Substitutions in a minibinder against a phage tail sheath domain

The target was a phage tail sheath C-terminal domain-containing protein from Streptomyces.

Target sequence: MSMTNSKGPARATLPQEDTRPKRLVSYLSESIRHSSTWAVFEPNDERLWASVRGAALATLTRSWQQGALEGKTPEEAFYVVCDASNNPQESIDDGKVICDIGIAPVRPAEFVTFTITQIARQSA

Starting minibinder: EKLKFKFKKLFSKNKKDKSIFIYRLDITKDGKPSSSKTMNIKLTIDKKTGKPTVTVLNTSSMSEEDAEKFVKDNEKEIVDQIKALQ

The predicted pose of the binder on its target:
């Protein structure tokens, strides 16, 4: 069993549906967390949230370019929210960066949402 | 006590039989920033009937249960304000 990576939210409830969107979500979640592990060295503030948002956008854009996401433009294929509106003081105090993501996978052709939690520098 | 809703459109998709919109909803009470609550909601409008449906997608500032109750209790107002923006 691997113990690497962040201690993100528990996977208390697994979806009971088709495994294809579950695998895509897992892949994107892991890719984005991996591309933003440097966050552990940064203060948990607006600058960090913008950087994590940028990492997520880059990964999602690449996935769209590879044909995994539906839409003629990236804006039709996904959204990312990572700012003050979803990073309240409580999560900041816990050392967490919360990133809400929605995607339109080609299969199934349904909109899917998920949340990524990344670890930032702990406040003293 | 007055609730104020702010909406930011995150996503929209126009399908044959329905329109789908994703909004970030910010709710403040009596204009106090400290009372601010946020959630992501999905508005689906059936193109044949025009019937709207609002569901909660994500929330970080309130429980999912509270967010679902809030949306159910305020569905008409939420839909009316979104339509006024369009």
């Amino acid at each position: 069993m691997s113990m690497t990576n962040s201690k993100g939210p528990a996977r208390a409830t697994l979806p009971q549906e088709d495994t294809r969107p579950k695998r895509l979500v897992s892949y994107l979640s892991e890719s984005i967390r991996h591309s933003s592990t440097w966050a552990v060295f940064e203060p948990n503030d607006e600058r960090l949230w913008a950087s994590v948002r940028g990492a997520a956008l880059a990964t999602l854009t690449r996935s769209w370019q590879q044909g995994a996401l539906e839409g003629k433009t990236p804006e039709e294929a996904f959204y990312v929210v990572c700012d003050a509106s979803n990073n309240p003081q409580e999560s900041i105090d816990d050392g967490k960066v919360i990133c809400d993501i929605g995607i339109a996978p080609v299969r199934p052709a349904e909109f899917v949402t998920f949340t990524i939690t990344q670890i930032a520098r702990q406040s003293a | 006590e007055k609730l104020k809703f702010k909406f930011k459109k995150l996503f929209s998709k126009n399908k044959k039989d329905k329109s789908i919109f994703i909004y970030r909803l910010d709710i403040t009470k009596d204009g106090k920033p400290s009372s601010s609550k946020t959630m992501n909601i999905k508005l689906t409008i059936d193109k044949k009937t025009g019937k709207p449906t609002v569901t909660v997608l994500n929330t970080s500032s309130m429980s999912e249960e509270d967010a679902e109750k809030f949306v159910k209790d305020n569905e008409k107002e939420i839909v009316d304000q979104i339509k006024a923006l369009q």

Nothing here was measured in an experiment; all structures and binding effects were computational predictions.

Let's talk about I22T. It was predicted to hurt binding relative to the starting design. Ile22, on the binder's second strand, lay against target Tyr79 and Phe111, whereas the threonine variant could not be placed reliably. Threonine is smaller and more polar, so it probably covered these aromatic rings poorly. The starting sequence remained the working design.

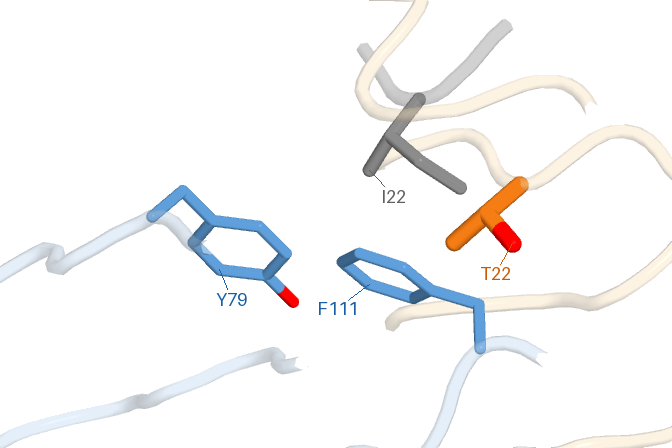
I22T beside target Tyr79 and Phe111, with the old side chain in gray, the new one in orange and target residues in blue. These views use one predicted model apiece and draw its polar contacts as dashes; the discussion ignores those that don't recur across predictions.

From what the model said, K13G with N40Y likely diminished binding. Lys13, on the binder's first strand, had formed a salt bridge with target Glu70, while Asn40, on the third, had only grazed target Tyr79 and Asp100. No dependable complex emerged. Glycine may have loosened the strand, or tyrosine may have crowded the interface. Neither was kept.

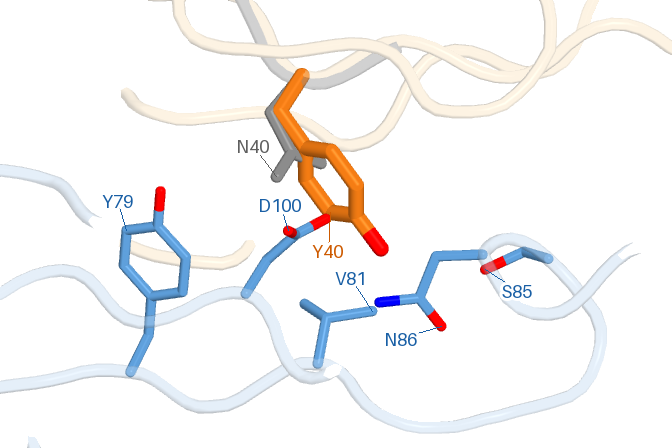
N40Y laid onto the earlier pose, near target Tyr79, Val81 and Asp100.

Computed against the working design, K15M with L57Q came out about flat for binding. Binder Lys15, in a loop, had brushed target Ala109; methionine reached Ala109, Glu110 and Phe111. On the binder's fourth strand, Gln57 made a hydrogen bond to target Thr113, which leucine had hardly reached. The binder shifted, gaining packing elsewhere but separating its Leu10 from target Tyr79. Gains and losses apparently cancelled, and the pair was left behind.

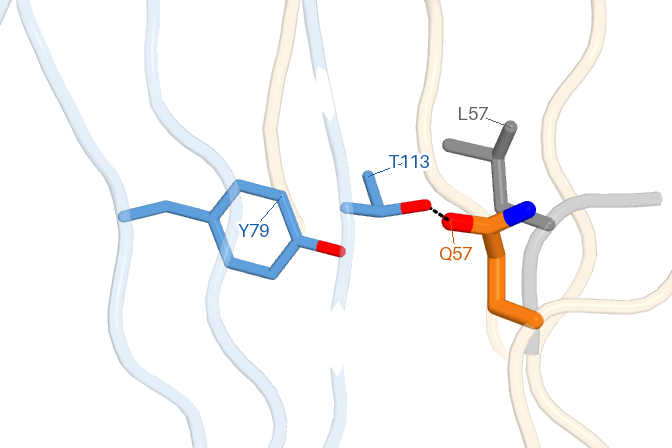
L57Q with target Tyr79 and Thr113.

Introduced together into this binder, F11V, I22R and S60V were a predicted setback for binding and were dropped. Binder Phe11 had rested on target Glu76 and Phe111, binder Ile22 on target Tyr79 and Phe111, and binder Ser60 on target Asn86. The variant's placement was uncertain. Removing a ring and adding a charge around target Phe111 plausibly spoiled the nonpolar packing, though no single substitution could be blamed.

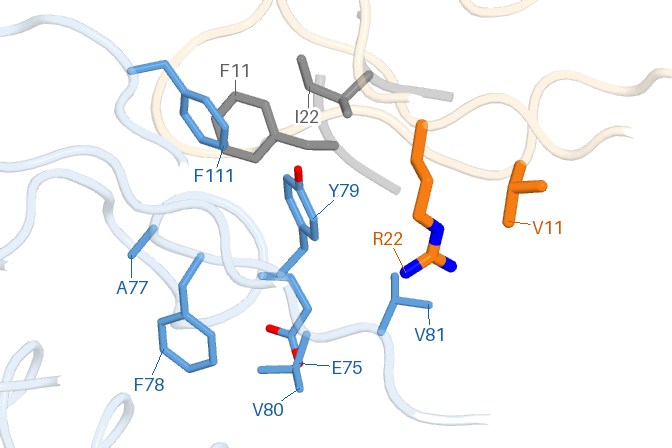
I22R and F11V laid onto the earlier pose, near target Phe78, Tyr79 and Phe111.

Let's talk about N58G. It hurt predicted binding and was not kept. Asn58, on the binder's fourth strand, had leaned on target Asp100, and with glycine there was no convincing bound arrangement. Glycine has no side chain and tends to destabilize strands, and either effect could have mattered.

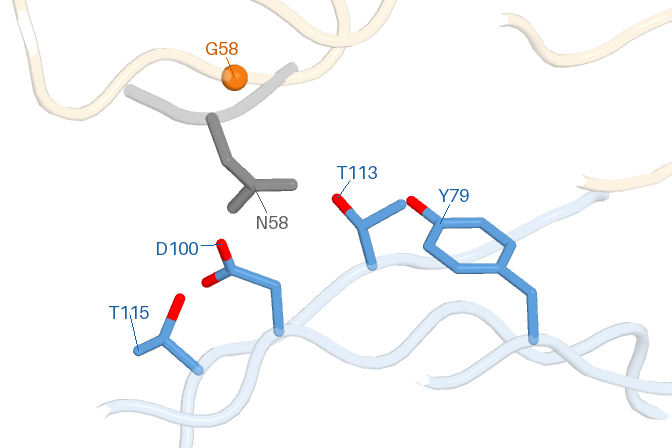
N58G with target Tyr79, Asp100, Thr113 and Thr115.

According to the model, T38N with N58Q likely enhanced binding by a large margin. Binder position 38, on the third strand, stayed against target Ser85 but lost its hydrogen bond to that residue's backbone. Binder Gln58 still met target Asp100, added packing against Thr113, and formed hydrogen bonds with target Tyr79 and the backbone of Ile101 and Phe114. The pose shifted, and binder Leu57 settled onto target Thr113.

Glutamine carries the same amide as asparagine on a longer arm, which probably brought those partners within reach. The contacts pointed to position 58, but neither substitution was tested alone. Both entered the working design.

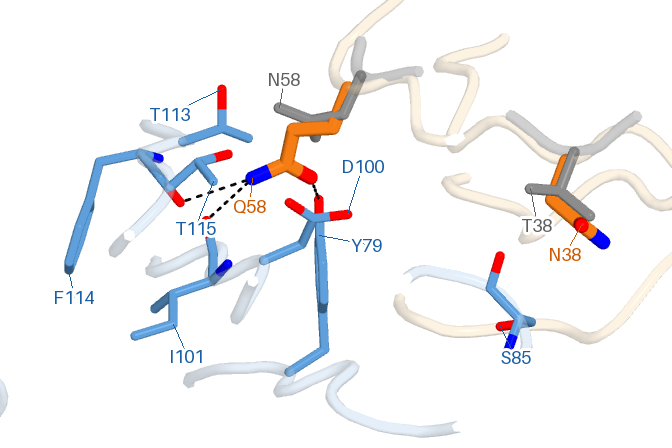
N58Q and T38N with target Tyr79, Ser85, Asp100, Ile101, Thr113 and Phe114.

For K13L versus the new working design, the computed outcome was essentially flat for binding. Leucine replaced the salt bridge to target Glu70 with simple packing, while binder Phe11 gained contact with target Ala77, Phe78 and Tyr79. The salt bridge therefore seemed replaceable, although the working design retained Lys13.

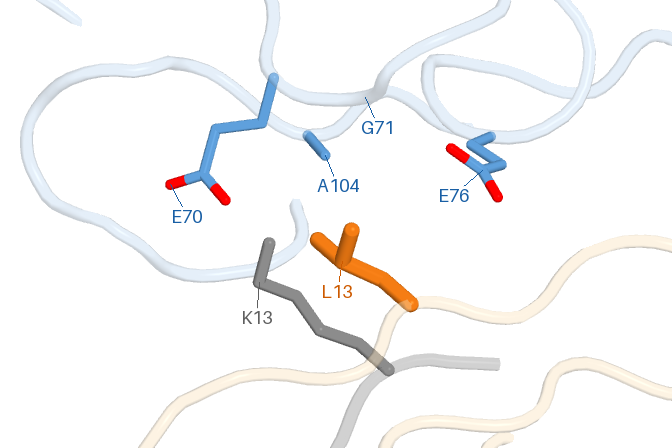
K13L with target Glu70, Gly71, Glu76 and Ala104.

Introduced into this binder, K42F with S60R was a large setback for predicted binding and was discarded. Binder position 42 made no lasting target contact in either form. On the fourth strand, Arg60 traded serine's contact with target Asn86 for packing against Ile98, a salt bridge to Asp100 and a hydrogen bond to Thr115. However, binder Gln58 lost its hold on target Thr113 and the backbone of Ile101 and Phe114. The long arginine may have made its contacts at the expense of more valuable ones.

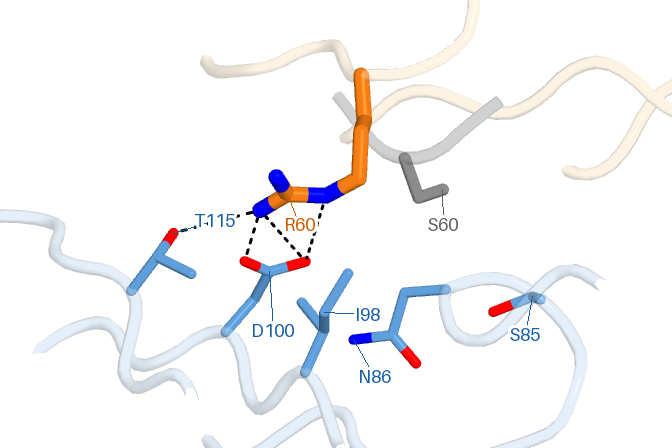
S60R with target Asn86, Ile98, Asp100 and Thr115.

Let's talk about N40V. It was predicted to hurt binding greatly. Binder Asn40 had only skimmed target Tyr79, Val81 and Asp100. Valine pressed against Tyr79, and binder Ser60 gained a hydrogen bond to target Asp100, but binder Arg24 lost its bond to the backbone of target Ser85. These modest changes did not readily explain so large a loss. Asn40 stayed.

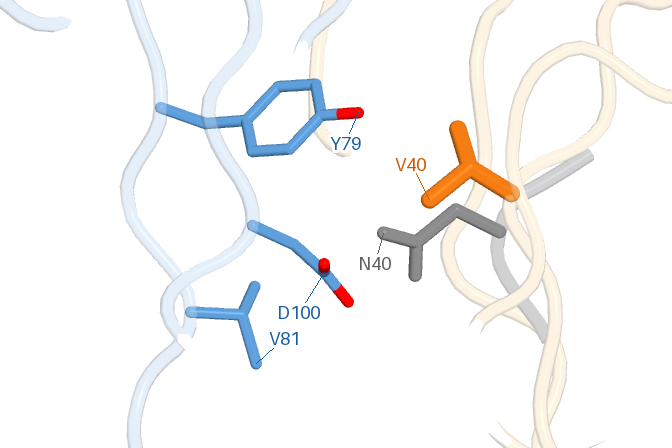
N40V with target Tyr79, Val81 and Asp100.

From what the model said, K13E likely diminished binding sharply. The salt bridge to target Glu70 disappeared, the glutamate found no stable partner, and the binder adopted a different pose. Since leucine had been tolerated here, losing the bridge was an insufficient explanation. Repulsion from target Glu70 and nearby Glu76 seemed more likely. The substitution was rejected.

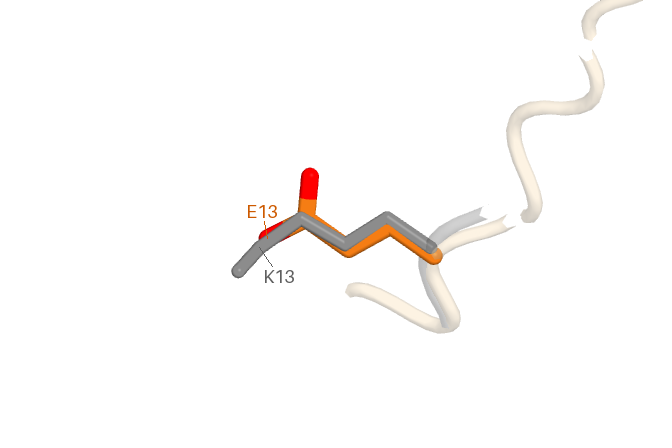
K13E with the old binder laid onto the new pose, and no target residue close enough to draw.

Computed against the working design, N40D with L57Y was strongly negative for binding. Binder Asn40 had been close to target Asp100, and binder Leu57 had rested on target Thr113, but the variant gave no trustworthy complex. A negative charge near Asp100, an oversized ring near Thr113, or both could have been responsible. Neither was carried forward.

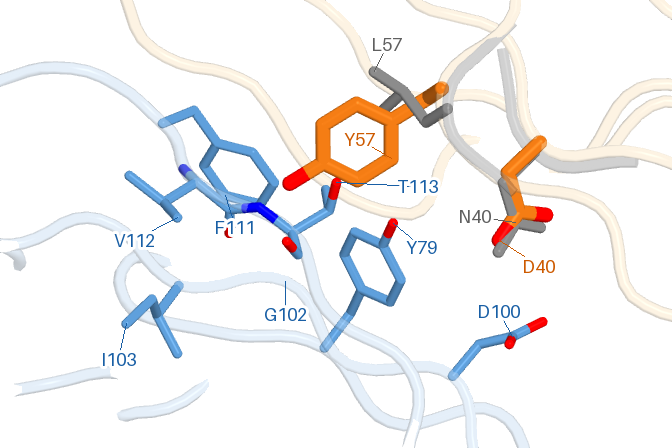
L57Y and N40D laid onto the earlier pose, near target Tyr79, Asp100, Phe111 and Thr113.

Introduced into this binder, F11Y was an improvement for predicted binding and joined the working design. On the first strand, tyrosine covered target Glu76, Ala104 and Phe111 just as phenylalanine had, while binder Lys13 lost its salt bridge to target Glu70. A ring with a hydroxyl may have suited this partly polar patch, but no new contact accounted for the gain.

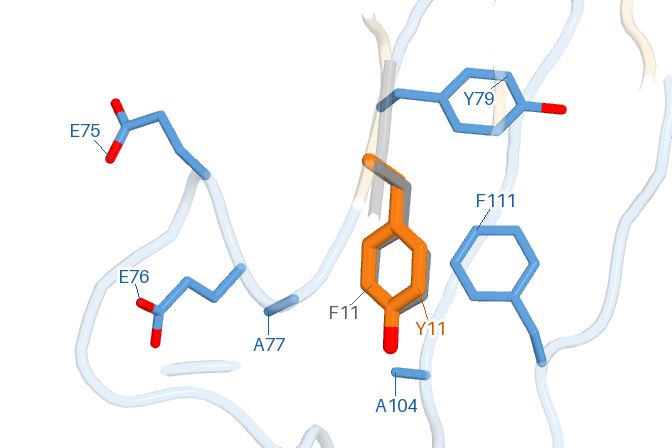
F11Y with target Glu76, Ala77, Ala104 and Phe111.

Let's talk about L10P, Y11Q and K13V together. They were predicted to hurt binding severely and were dropped. Binder Leu10 had lain against target Tyr79 and Val81, and binder Tyr11 against target Glu76, Ala104 and Phe111; binder Lys13 had scarcely reached target Glu70. The variant could not be positioned with confidence. Proline may have disrupted the first strand, and glutamine removed its ring at position 11, but their effects were not separable.

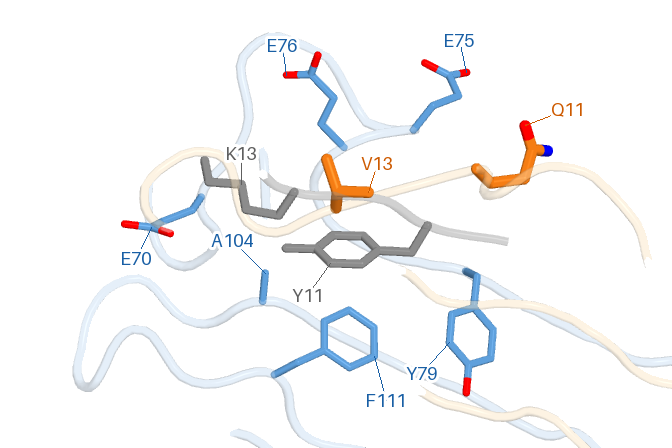
Y11Q and K13V laid onto the earlier pose, near target Glu70, Glu76, Ala104 and Phe111.

The model indicated that Y11S, Q58G and S60G likely diminished binding greatly. Binder Ser11 exchanged the ring's packing for a hydrogen bond to the backbone of target Glu75, and binder Gly58 retained none of glutamine's network. Binder Gly60 left target Asn86 and made a backbone hydrogen bond to Asp100, while binder Lys42 formed a salt bridge with target Glu110. These additions apparently could not replace what was lost, and the working design stood.

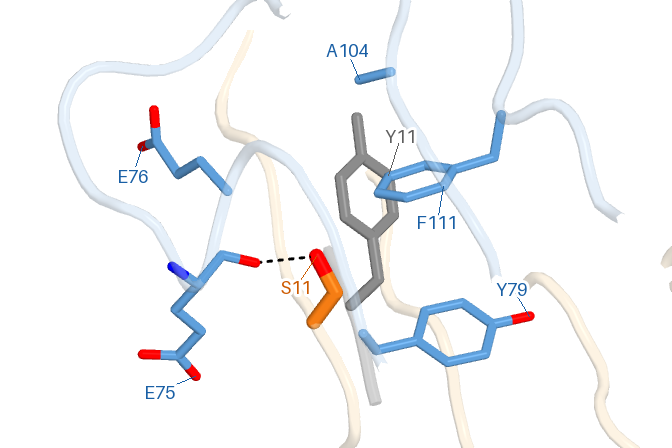
Y11S with target Glu75, Glu76, Ala104 and Phe111.

For Y11S with Q58N versus the working design, the computed outcome was strongly negative for binding. Binder Ser11 bonded to the backbone of target Glu75 and touched Tyr79 and Phe111, but no longer covered Glu76 or Ala104. Binder Asn58 only grazed target Tyr79 and Asp100, and binder Ser60 parted from target Asn86. This fitted the idea that the amide needed glutamine's reach, although the missing ring could also have explained the loss. Neither substitution was kept.

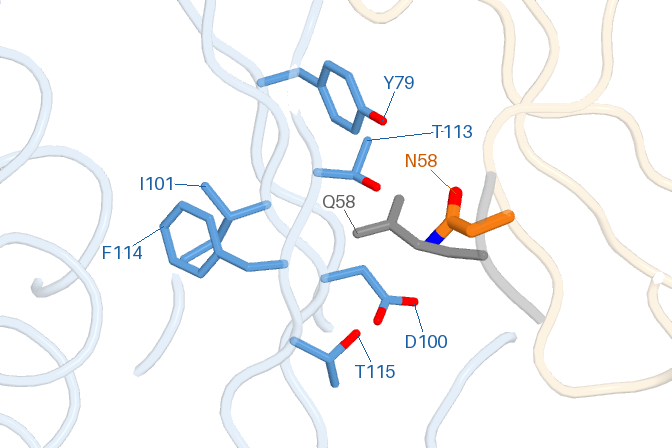
Q58N with target Tyr79, Asp100, Ile101, Thr113 and Phe114.

Introduced together, F5L, K13M and K18R were a predicted improvement for binding, and all entered the working design. Binder positions 5 and 18 had no persistent target contact before or after. Binder Met13 lay against target Glu76, whereas lysine had merely brushed Glu70. Binder Tyr11 gained a hydrogen bond to the backbone of target Glu76, binder Lys15 a salt bridge to target Glu70, and binder Leu57 packing against target Phe111, while binder Asn38 left target Ser85. Methionine may have helped its neighbors settle, but the credit belonged to the set.

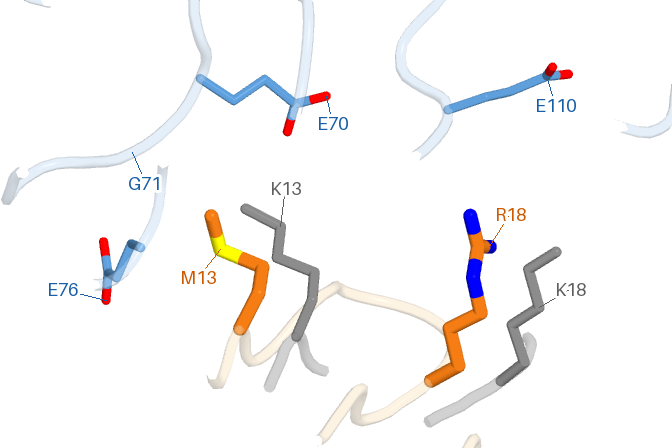
K13M and K18R with target Glu70, Gly71, Glu76 and Glu110.

Computed against this working design, K8M, N40H and E64D were strongly negative for binding and were discarded. Binder positions 8, on the first strand, and 64, in the helix, never steadily engaged the target. Binder His40 turned a glancing contact with target Tyr79 into packing, and the pose shifted. The binder lost the contacts of its Tyr11, Met13 and Lys15 with target Ala77, Glu76 and Glu70, respectively. The larger histidine may have nudged it out of place, though this was not isolated.

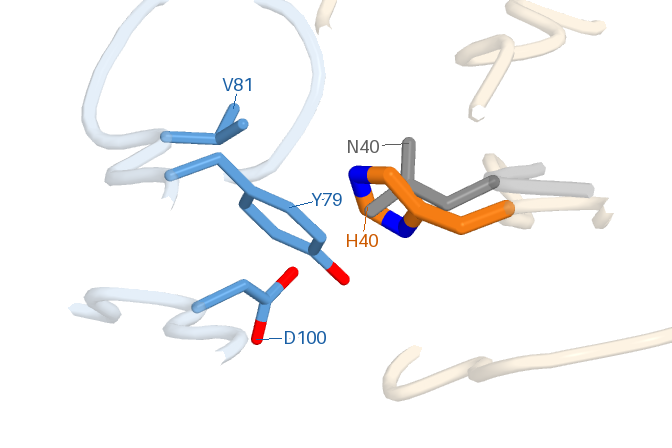
N40H with target Tyr79, Val81 and Asp100.

Let's talk about K15Y, I22A and L57V. Together they hurt predicted binding and were not kept. Binder Tyr15 rested on target Ala109 but lacked lysine's hydrogen bond to that backbone and its salt bridge to Glu70. Binder Ala22 still touched target Tyr79 and Phe111, while binder Val57 kept target Thr113 but lost Phe111. Binder Gln58 also slipped off Thr113. New contacts from binder Arg18, Ile20 and Arg24 apparently did not offset the lost charge pair and smaller nonpolar side chains.

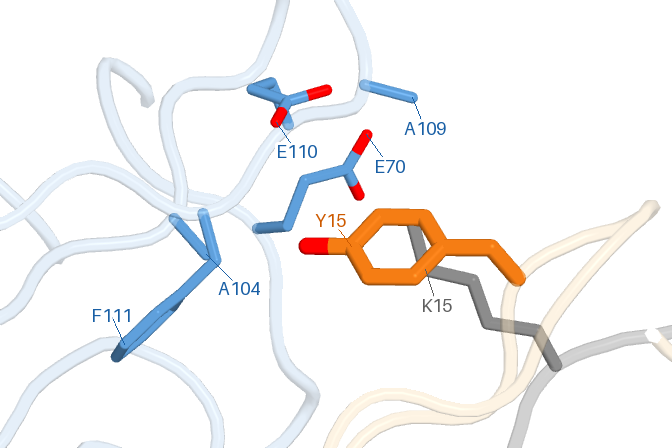
K15Y with target Glu70, Ala109, Glu110 and Phe111.

From what the model said, K15M, I22R and N40D likely diminished binding by a wide margin. No reliable complex was obtained. Methionine could not preserve binder Lys15's salt bridge to target Glu70, arginine put a charge where isoleucine had met target Tyr79 and Phe111, and aspartate risked repelling target Asp100. Any of these could have contributed, and none was carried forward.

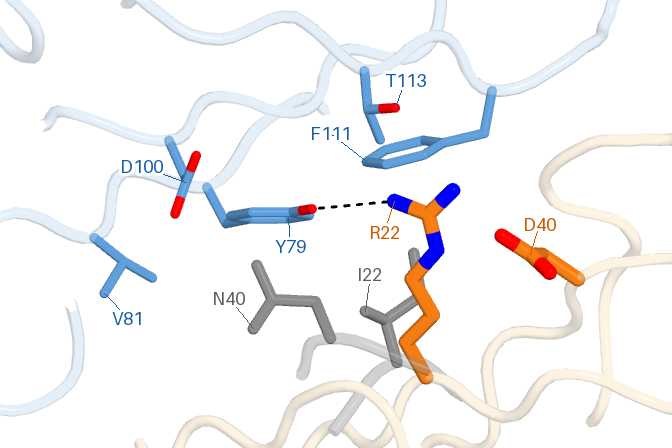
I22R and N40D with target Tyr79, Val81, Asp100 and Phe111.

The best design overall carried F5L, F11Y, K13M, K18R, T38N and N58Q. It was predicted to bind far better than the starting design, with a confidently modelled interface.

Final sequence: EKLKLKFKKLYSMNKKDRSIFIYRLDITKDGKPSSSKNMNIKLTIDKKTGKPTVTVLQTSSMSEEDAEKFVKDNEKEIVDQIKALQ

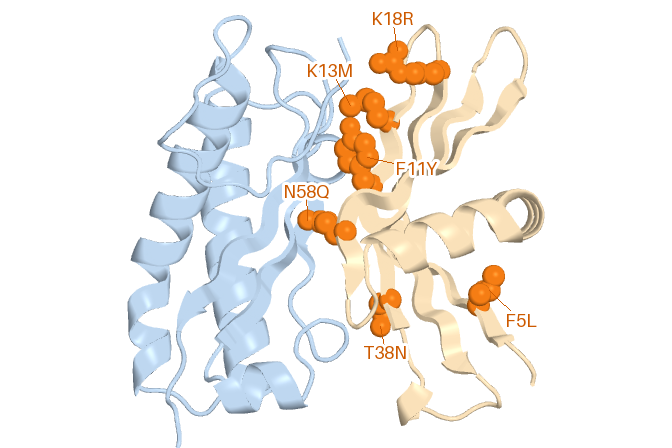
The final complex, with the target in pale blue, the binder in pale orange and side chains that differ from the start as orange spheres.

The predictions favored a binder whose strands covered target Tyr79 and Phe111 with sizeable nonpolar groups, supplied by Leu10, Ile22, Leu57 and an aromatic ring at position 11, preferably tyrosine. Beside this patch, they favored designs with glutamine at binder position 58, long enough to hydrogen-bond with target Tyr79 and the backbone of Ile101 and Phe114. Binder position 13 accepted lysine, leucine or methionine. Binder Lys15 paired with target Glu70, binder Arg24 held target Val81 and Ser85, and the best design kept small, neutral, polar residues at Asn40 and Ser60.

The clearest things to avoid, each predicted to weaken binding on its own, were glutamate at binder position 13, threonine at 22, valine at 40 and glycine at 58. Combined substitutions also cautioned, less decisively, against proline at 10, losing the ring at 11, arginine at 22 or 60, and bulk or negative charge at 40. Added contacts did not improve predicted binding when they came at the cost of the packing around binder Tyr11 or the hydrogen bonds of binder Gln58.